# Binding the exposed sheet of a nuclear transport factor 2 family protein

This site posed a mixed chemical problem: a binder had to cover a hydrophobic patch on a β-sheet, satisfy the backbone of an exposed strand and accommodate charges of both signs around the rim. The target was a nuclear transport factor 2 family protein from Lonsdalea britannica. Nothing was measured in a lab; every structure and outcome was a computational prediction.

Target sequence: MSQIVMNALQEIINNPEHNEERIAVYFSPDYQQQVDGKHLGYDEFVKHMGLLKTKTRRMTLSVLSIVAEGETVFTHHEVKVEKGEGRDSLFEVLAHYRLSSDKIVSCQELTRMIYGENSDRNLGSRS

Starting binder, 71 residues: DEEEGGVKEVTLKKFLELQIKKDGKRIKNATPEEREEELKELKEFIRIVRKYLRERRRREREEREERRRRR

In silico complex, binder last:
């Protein structure tokens, strides 16, 4: 299960292209996400990722540690965001994933900006 | 587990220990406002883990009952 989550994170963060077919490989159409108390379904999540990639020049994933227990995964990872103008931002994420049939069905994320501009604080949830 | 260039897959216990150590170091260097924020985030994460652990315990109980019924 950890490899599925790793591959999913690589696709949505490290791949500069927004590829909805690739997202569908890793995420269930019933996917539900909570980021800092805000809820997104599958379509909202896909739209958010697409928008995020148009607003950034590059995002870089660093996974520091991962837990896999059956169909449950926890990650501690960082996302560096480069916008081309202004200052780069670094976000630290603690995430809890649940999987079913080898697809991610839910995620709860707690996101903290380590450095960056205040305008970027909600970039991982709604921007 | 200790590969720096790769993902460190750890137990849930080790994962929690790592987060507590990281947050403890940050709290030492933080303003009162930053300290309060860090503690709130840690508390929320612990709530998520506690909910998972309760669900895991319930499922393990159900599996033991199913095994007894099959015997």

Target residues are labelled as such throughout; all others belong to the binder. At the start, a short binder strand paired with target Ile66. Two helices covered target Phe74, Leu94 and Leu110 and reached the charges of target Glu69, Glu92 and Arg112. Each variant was made from the running best, initially this design.

## Arginine in place of Lys8, lysine in place of Arg68, phenylalanine in place of Arg69

Introducing these substitutions left predicted binding about the same, and they were not kept. Strand position 8 still hydrogen-bonded to target Ile66 through its backbone, which either side chain allowed. Positions 68 and 69, at the end of the second helix, made no lasting target contact.

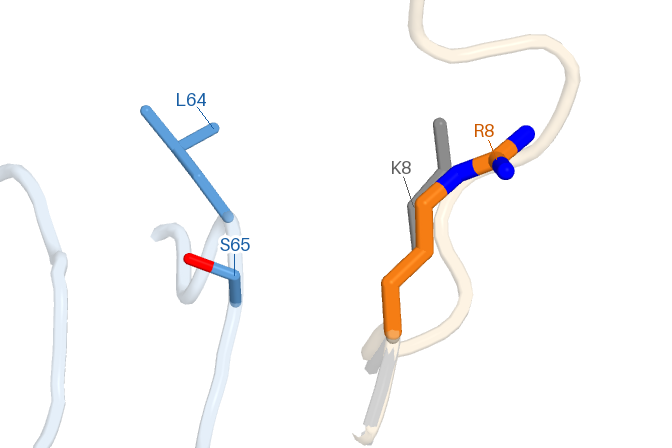
Arginine (orange, new) in place of Lys8 (gray, old), with target Leu64 and Ser65 in blue. Here and below, any dashes link polar atoms that lie close in one sampled model; only those that persist from model to model count as bonds in the text.

## Glutamate in place of Arg56

Relative to the running best, this made the predicted interaction far weaker. Arg56, on the second helix, had formed a salt bridge with target Glu69, and the variant could not be placed reliably on the target. Reversing the charge probably turned attraction into repulsion.

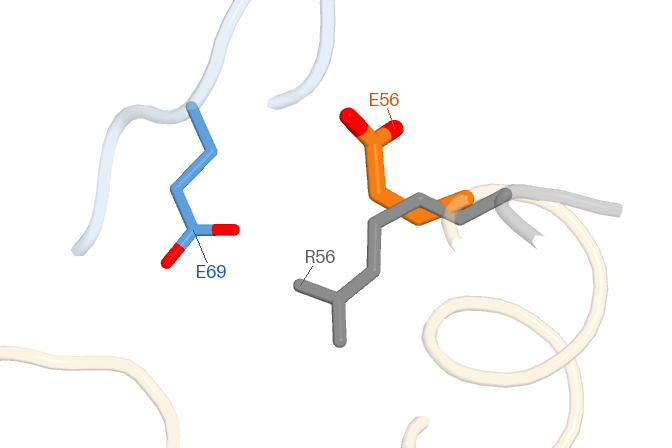
Glutamate in place of Arg56, with target Glu69.

## Phenylalanine in place of Leu18, proline in place of Lys22, tryptophan in place of Phe45

This combination seemed to hurt modelled binding badly, leaving no credible complex. Leu18 had grazed target Ser65, Lys22 had paired with target Glu92, and Phe45 had rested against target Phe74, Leu94 and Leu110. Proline may have disrupted the first helix, or the larger rings may have crowded the interface.

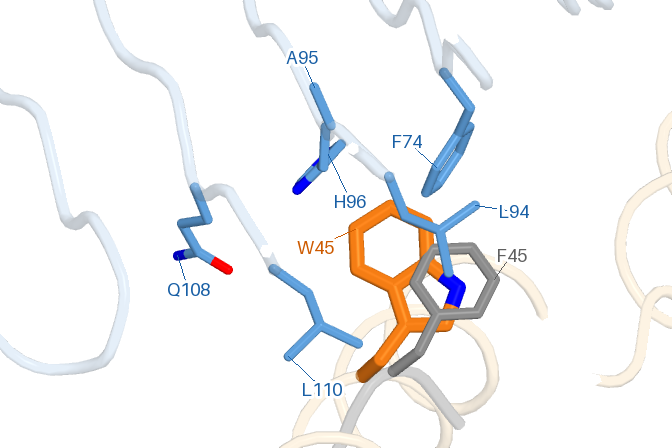
Tryptophan in place of Phe45, with target residues including Phe74, Leu94 and Leu110.

## Glutamine in place of Glu41, tyrosine in place of Phe45, leucine in place of Ile48

Predicted binding went down sharply, and the binder's placement became uncertain. All three positions had faced the target from the second helix: Glu41 against target Arg112, Phe45 on the hydrophobic patch, and Ile48 against target His96, Gln108 and Leu110. Burying tyrosine's hydroxyl or altering the branching at position 48 could have been costly, but the effects were not separated.

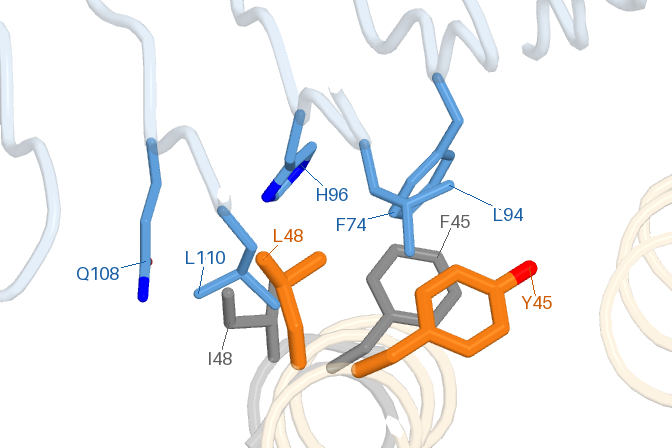
Leucine in place of Ile48 and tyrosine in place of Phe45, with target Phe74, Leu94, His96, Gln108 and Leu110.

## Valine in place of Phe45

Introducing valine lowered predicted binding. It still met target Leu94 and Leu110 but no longer reached target Phe74. Hydrophobic character alone was apparently insufficient: valine fills less space than phenylalanine and is also less suited to a helix.

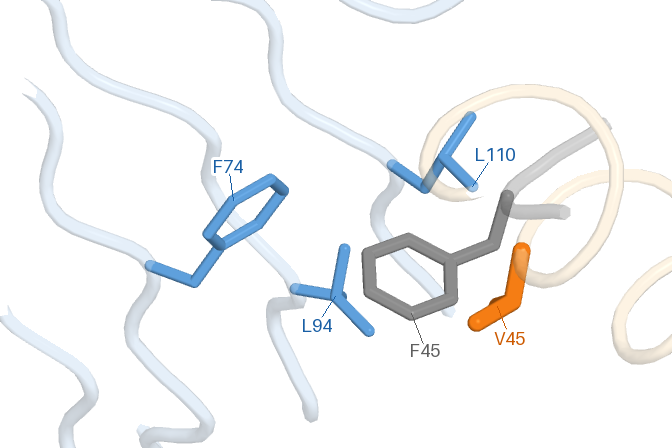
Valine in place of Phe45, with target Phe74, Leu94 and Leu110.

## Tryptophan in place of Val7

Tryptophan made the modelled interaction weaker than that of the running best. This strand position touched target Met6, Val63 and Ile66 with either side chain, so the bulk brought no new partners. Elsewhere, Lys22 lost its packing against target Glu92 and gained a salt bridge to target Glu78. These contacts did not clearly explain the decline.

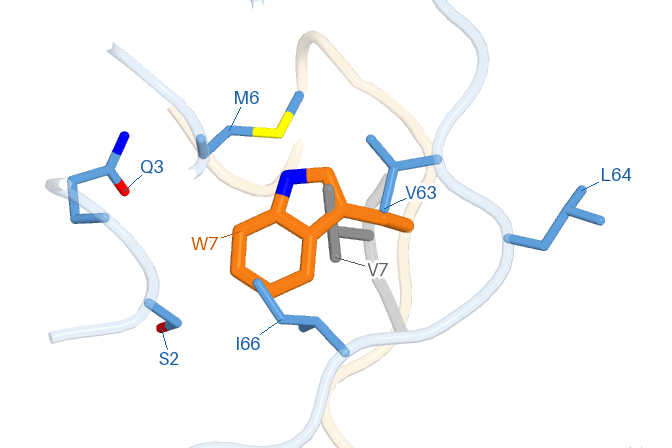
Tryptophan in place of Val7, with target residues including Met6, Val63 and Ile66.

## Arginine in place of Glu41

This substitution seemed to help predicted binding, and the variant became the running best. Glutamate had simply lain against target Arg112. Arginine kept that contact, added packing against target Leu110 and hydrogen-bonded to the backbone of target Thr111. Its reach and hydrogen-bond donors probably outweighed both the nearby like charge and the loss of packing between Lys22 and target Glu92.

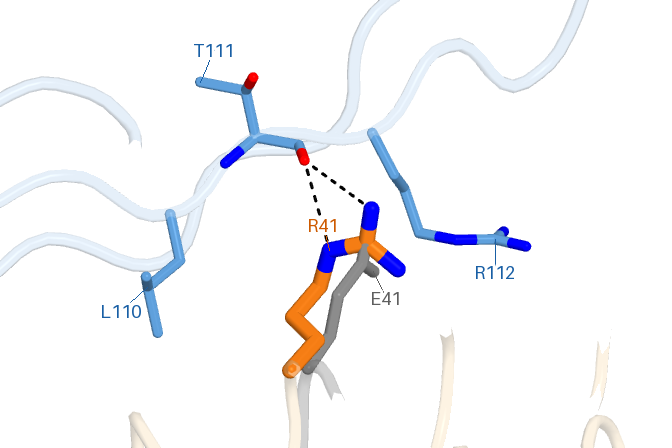
Arginine in place of Glu41, with target Leu110, Thr111 and Arg112.

## Leucine in place of Gln19, asparagine in place of Lys22, methionine in place of Tyr52

Computed binding went down. Three polar links disappeared: the hydrogen bonds from Gln19 to target His76 and from Tyr52 to target Glu69, and the salt bridge from Lys22 to target Glu92. Methionine retained tyrosine's packing partners, but the binder shifted, with Leu12 moving from target Phe74 to target Val67 and Glu69. The polar links may together have helped position the helices.

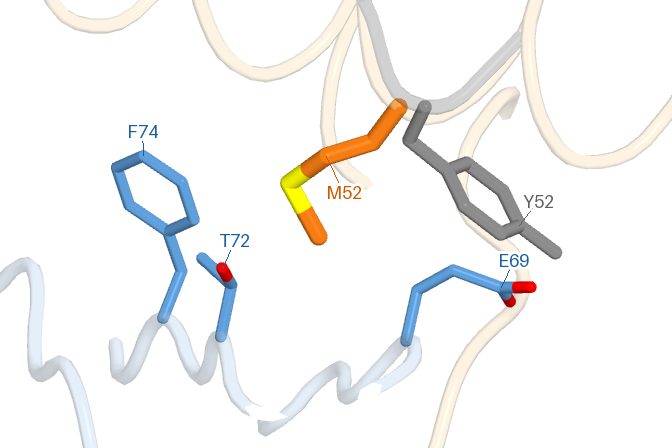
Methionine in place of Tyr52, with target Glu69, Thr72 and Phe74 and the old binder overlaid on the new pose.

## Tryptophan in place of Gly6, tyrosine in place of Arg26, methionine in place of Phe45

Introducing this set greatly lowered predicted binding. Loop position 6 only skimmed the target before and after, and methionine kept the contacts with target Leu94 and Leu110. On the first helix, tyrosine gave up Arg26's salt bridge to target Glu92 and its packing against target Arg112. That was the most visible loss, though not necessarily the whole cause.

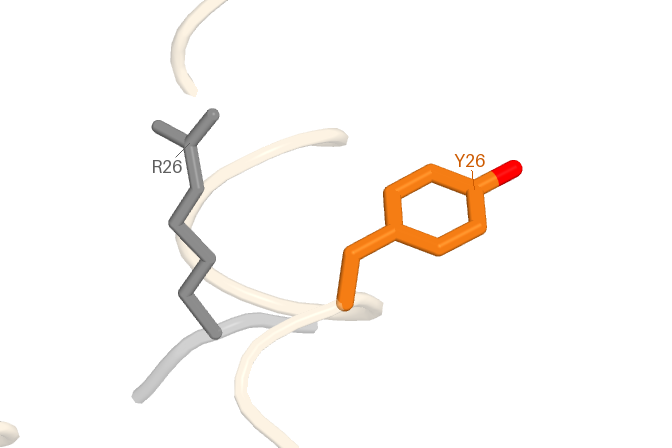
Tyrosine in place of Arg26, with the old binder overlaid on the new pose and no target residue near enough to draw.

## Arginine in place of Lys8, isoleucine in place of Glu9, leucine in place of Val10

Relative to the running best, these made the predicted interaction stronger, and all three were carried forward alongside Arg41. Position 8 now formed backbone hydrogen bonds with target Leu64 as well as target Ile66. Val7, Arg8 and Leu10 all gained packing against target Ser65, while Phe15 lost it and Ile9 only brushed target Ile66.

Fuller strand pairing was a plausible reason for the gain. Arg8 had brought no benefit in its earlier combination, so the credit belonged to the group.

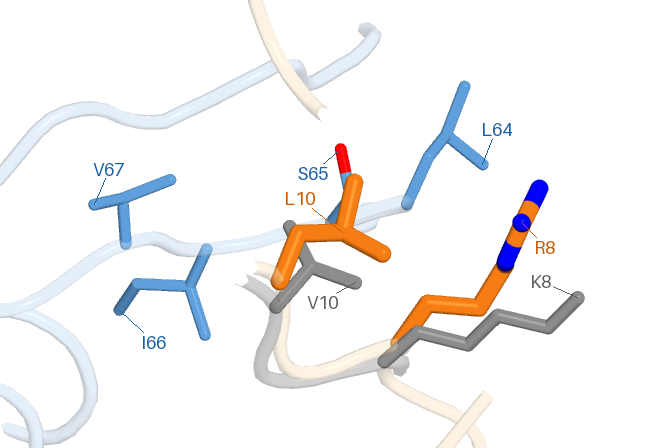
Arginine in place of Lys8 and leucine in place of Val10, with target Leu64, Ser65, Ile66 and Val67.

## Glutamine in place of Arg26

Glutamine seemed to hurt modelled binding. It hydrogen-bonded to target Arg112 and removed a like-charge pairing there, but gave up the salt bridge to target Glu92. Asp23 also lost its bridge to target Arg112, and Ile48 its contact with target Leu110. New packing of Phe45 and Val49 against target Phe74 apparently could not make up for the disturbed charge network.

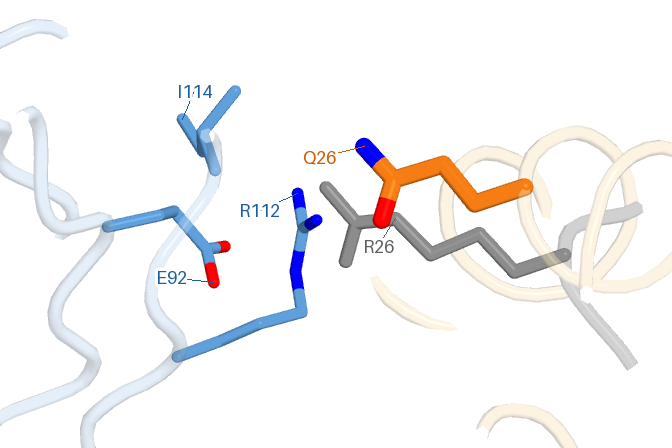
Glutamine in place of Arg26, with target Glu92, Arg112 and Ile114.

## Proline in place of Arg67

Predicted binding stayed put, and so did the running best. Neither residue held a contact with the target. Proline usually disrupts helices, but any distortion this near the end of the second helix probably spared the interface.

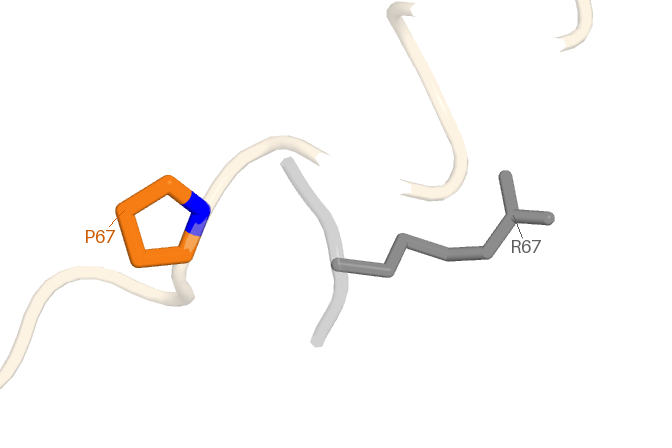
Proline in place of Arg67, with the old binder overlaid on the new pose and no target residue in range.

## Asparagine in place of Gln19

Introducing asparagine left predicted binding essentially intact, and it was not adopted. The shorter amide still touched target Leu94 from the first helix but lost the hydrogen bond to target His76, suggesting that this bond contributed little.

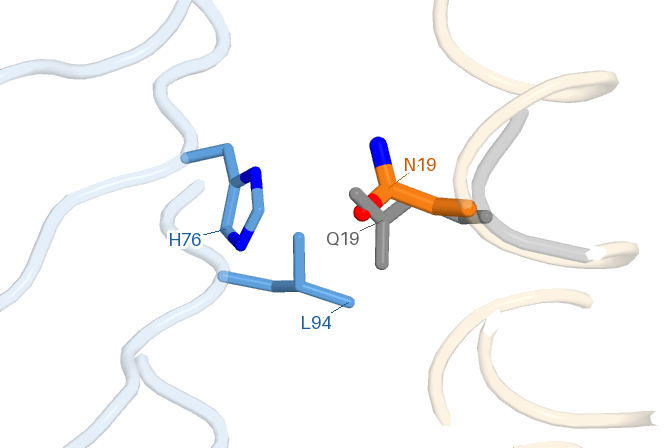
Asparagine in place of Gln19, with target His76 and Leu94.

## Serine in place of Phe15

Serine made the predicted interaction far weaker, with no dependable bound arrangement. From the first helix, Phe15 had spanned target Val67, Phe74, Thr75, His76 and Leu94. A small polar side chain presumably left this central surface uncovered and removed a hydrophobic anchor.

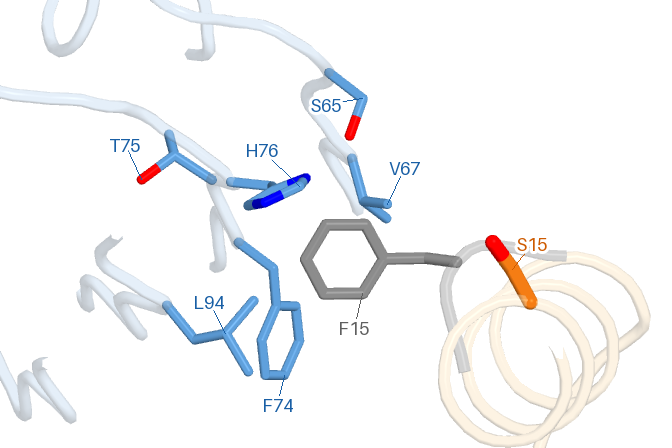
Serine in place of Phe15, overlaid on the earlier pose, with target residues including Val67, Phe74, His76 and Leu94.

## Serine in place of Arg50

This substitution seemed not to matter for computed binding and was not kept. Although position 50 lay between interface residues on the second helix, neither side chain consistently engaged the target.

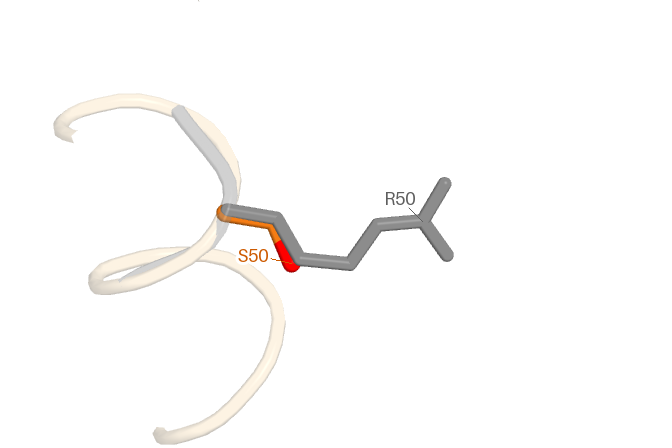
Serine in place of Arg50, with no target residue close enough to show.

## Lysine in place of Gln19, asparagine in place of Arg26, tyrosine in place of Phe45

Predicted binding fell steeply. Lys19 formed a salt bridge with target Glu92, but position 26 lost its own, and Asp23 lost its bridge to target Arg112. Tyrosine still met target Leu94 and Leu110, while Phe15 lost contact with target Leu94. A rearranged charge network, a hydroxyl on the hydrophobic patch, or both could have been responsible.

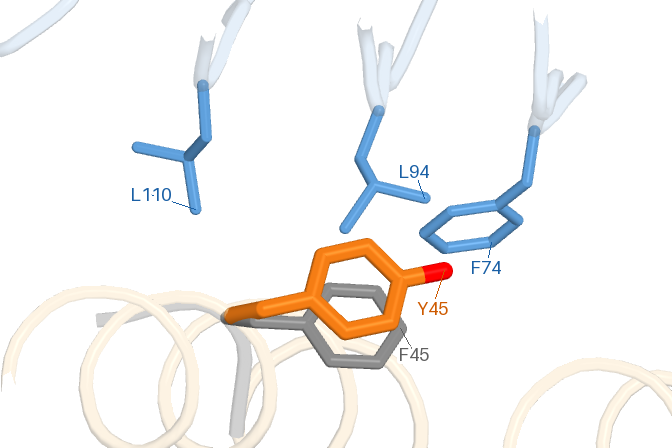
Tyrosine in place of Phe45, with target Phe74, Leu94 and Leu110.

## Phenylalanine in place of Arg69

Introducing this substitution alone left modelled binding about level, and the running best stood. Neither residue found a stable target partner from the helix tail, consistent with the earlier variant that included this change.

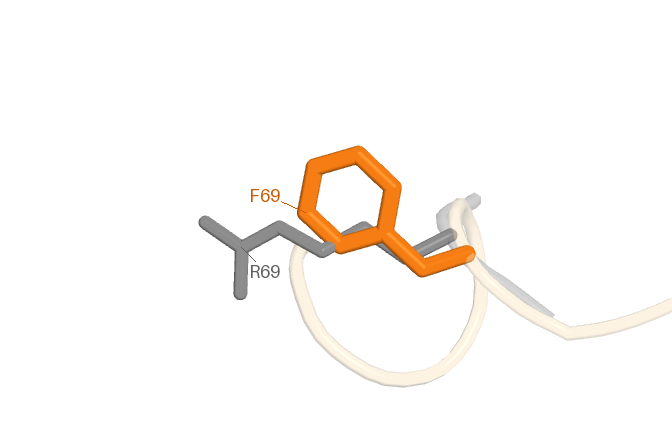
Phenylalanine in place of Arg69, with no target residue nearby.

## Serine in place of Arg8, glutamine in place of Arg47, alanine in place of Val49

Relative to the running best, these made the predicted interaction much weaker. Serine preserved the backbone bonds to target Leu64 and Ile66. On the second helix, Arg47 had only grazed target Gln108, and Val49 target Phe74. Elsewhere, Glu38 lost its salt bridge to target Arg112 and Ile48 its packing against target Leu110. The contacts at the substituted positions did not explain so large a drop.

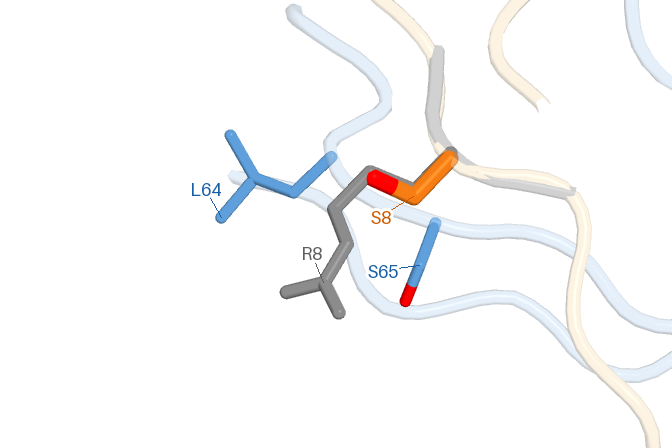
Serine in place of Arg8, with target Leu64 and Ser65.

## Valine in place of Glu2, alanine in place of Glu17, phenylalanine in place of Arg69

These seemed to make little difference to predicted binding and were not retained. The positions, in the first strand, first helix and second helix respectively, had no persistent target contacts before or after. Gln19 lost its hydrogen bond to target His76, again at no evident cost.

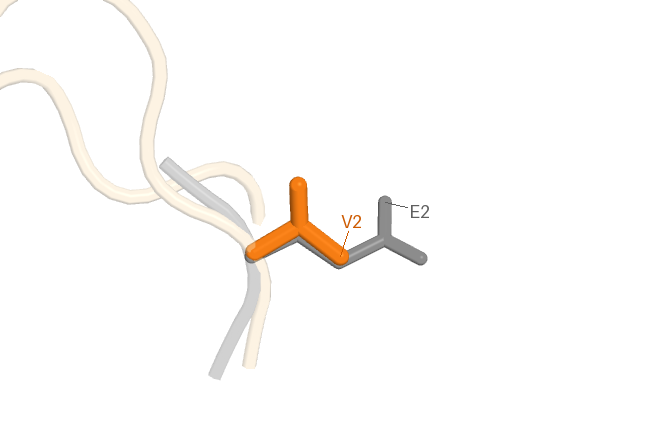
Valine in place of Glu2, with no target residue within drawing distance.

## The design with Arg8, Ile9, Leu10 and Arg41

The overall best carried arginine in place of Lys8, isoleucine in place of Glu9, leucine in place of Val10 and arginine in place of Glu41. It was predicted to bind far better than the start, with a confidently modelled interface.

Final sequence: DEEEGGVRILTLKKFLELQIKKDGKRIKNATPEEREEELKRLKEFIRIVRKYLRERRRREREEREERRRRR

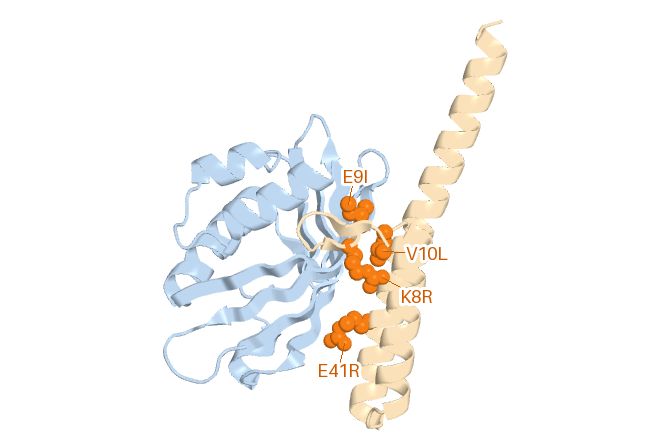
The whole final complex, with the target pale blue, the binder pale orange and the side chains changed from the start as orange spheres.

## What the predictions favored for this target

At the center, the predictions favored phenylalanine at positions 15 and 45, over the patch formed by target Phe74, Leu94 and Leu110. Shrinking either was costly. Every variant with tryptophan, tyrosine or methionine at 45 also fared badly, although each carried other substitutions. Leu12, Ile48 and Tyr52 extended the packing but were never tested alone.

Along the strand, the favored arrangement paired the backbone at positions 8 and 10 with target Leu64 and Ile66 and packed around target Ser65. Arg8, Ile9 and Leu10 achieved this as a group, and valine suited position 7 better than tryptophan.

At the rim, the predictions favored arginine at 56 for target Glu69, at 26 for target Glu92, and at 41 for the backbone of target Thr111. Lys22 also paired with target Glu92, while Asp23 and Glu38 paired with target Arg112. Position 19 accepted either amide, and the changes tried at positions 2, 17, 50 and 67 to 69 mattered little.

The changes to avoid, by these predictions, were smaller side chains at the aromatic anchors, tryptophan at position 7, an acid facing target Glu69, and removing a well-connected arginine merely because it sat near target Arg112.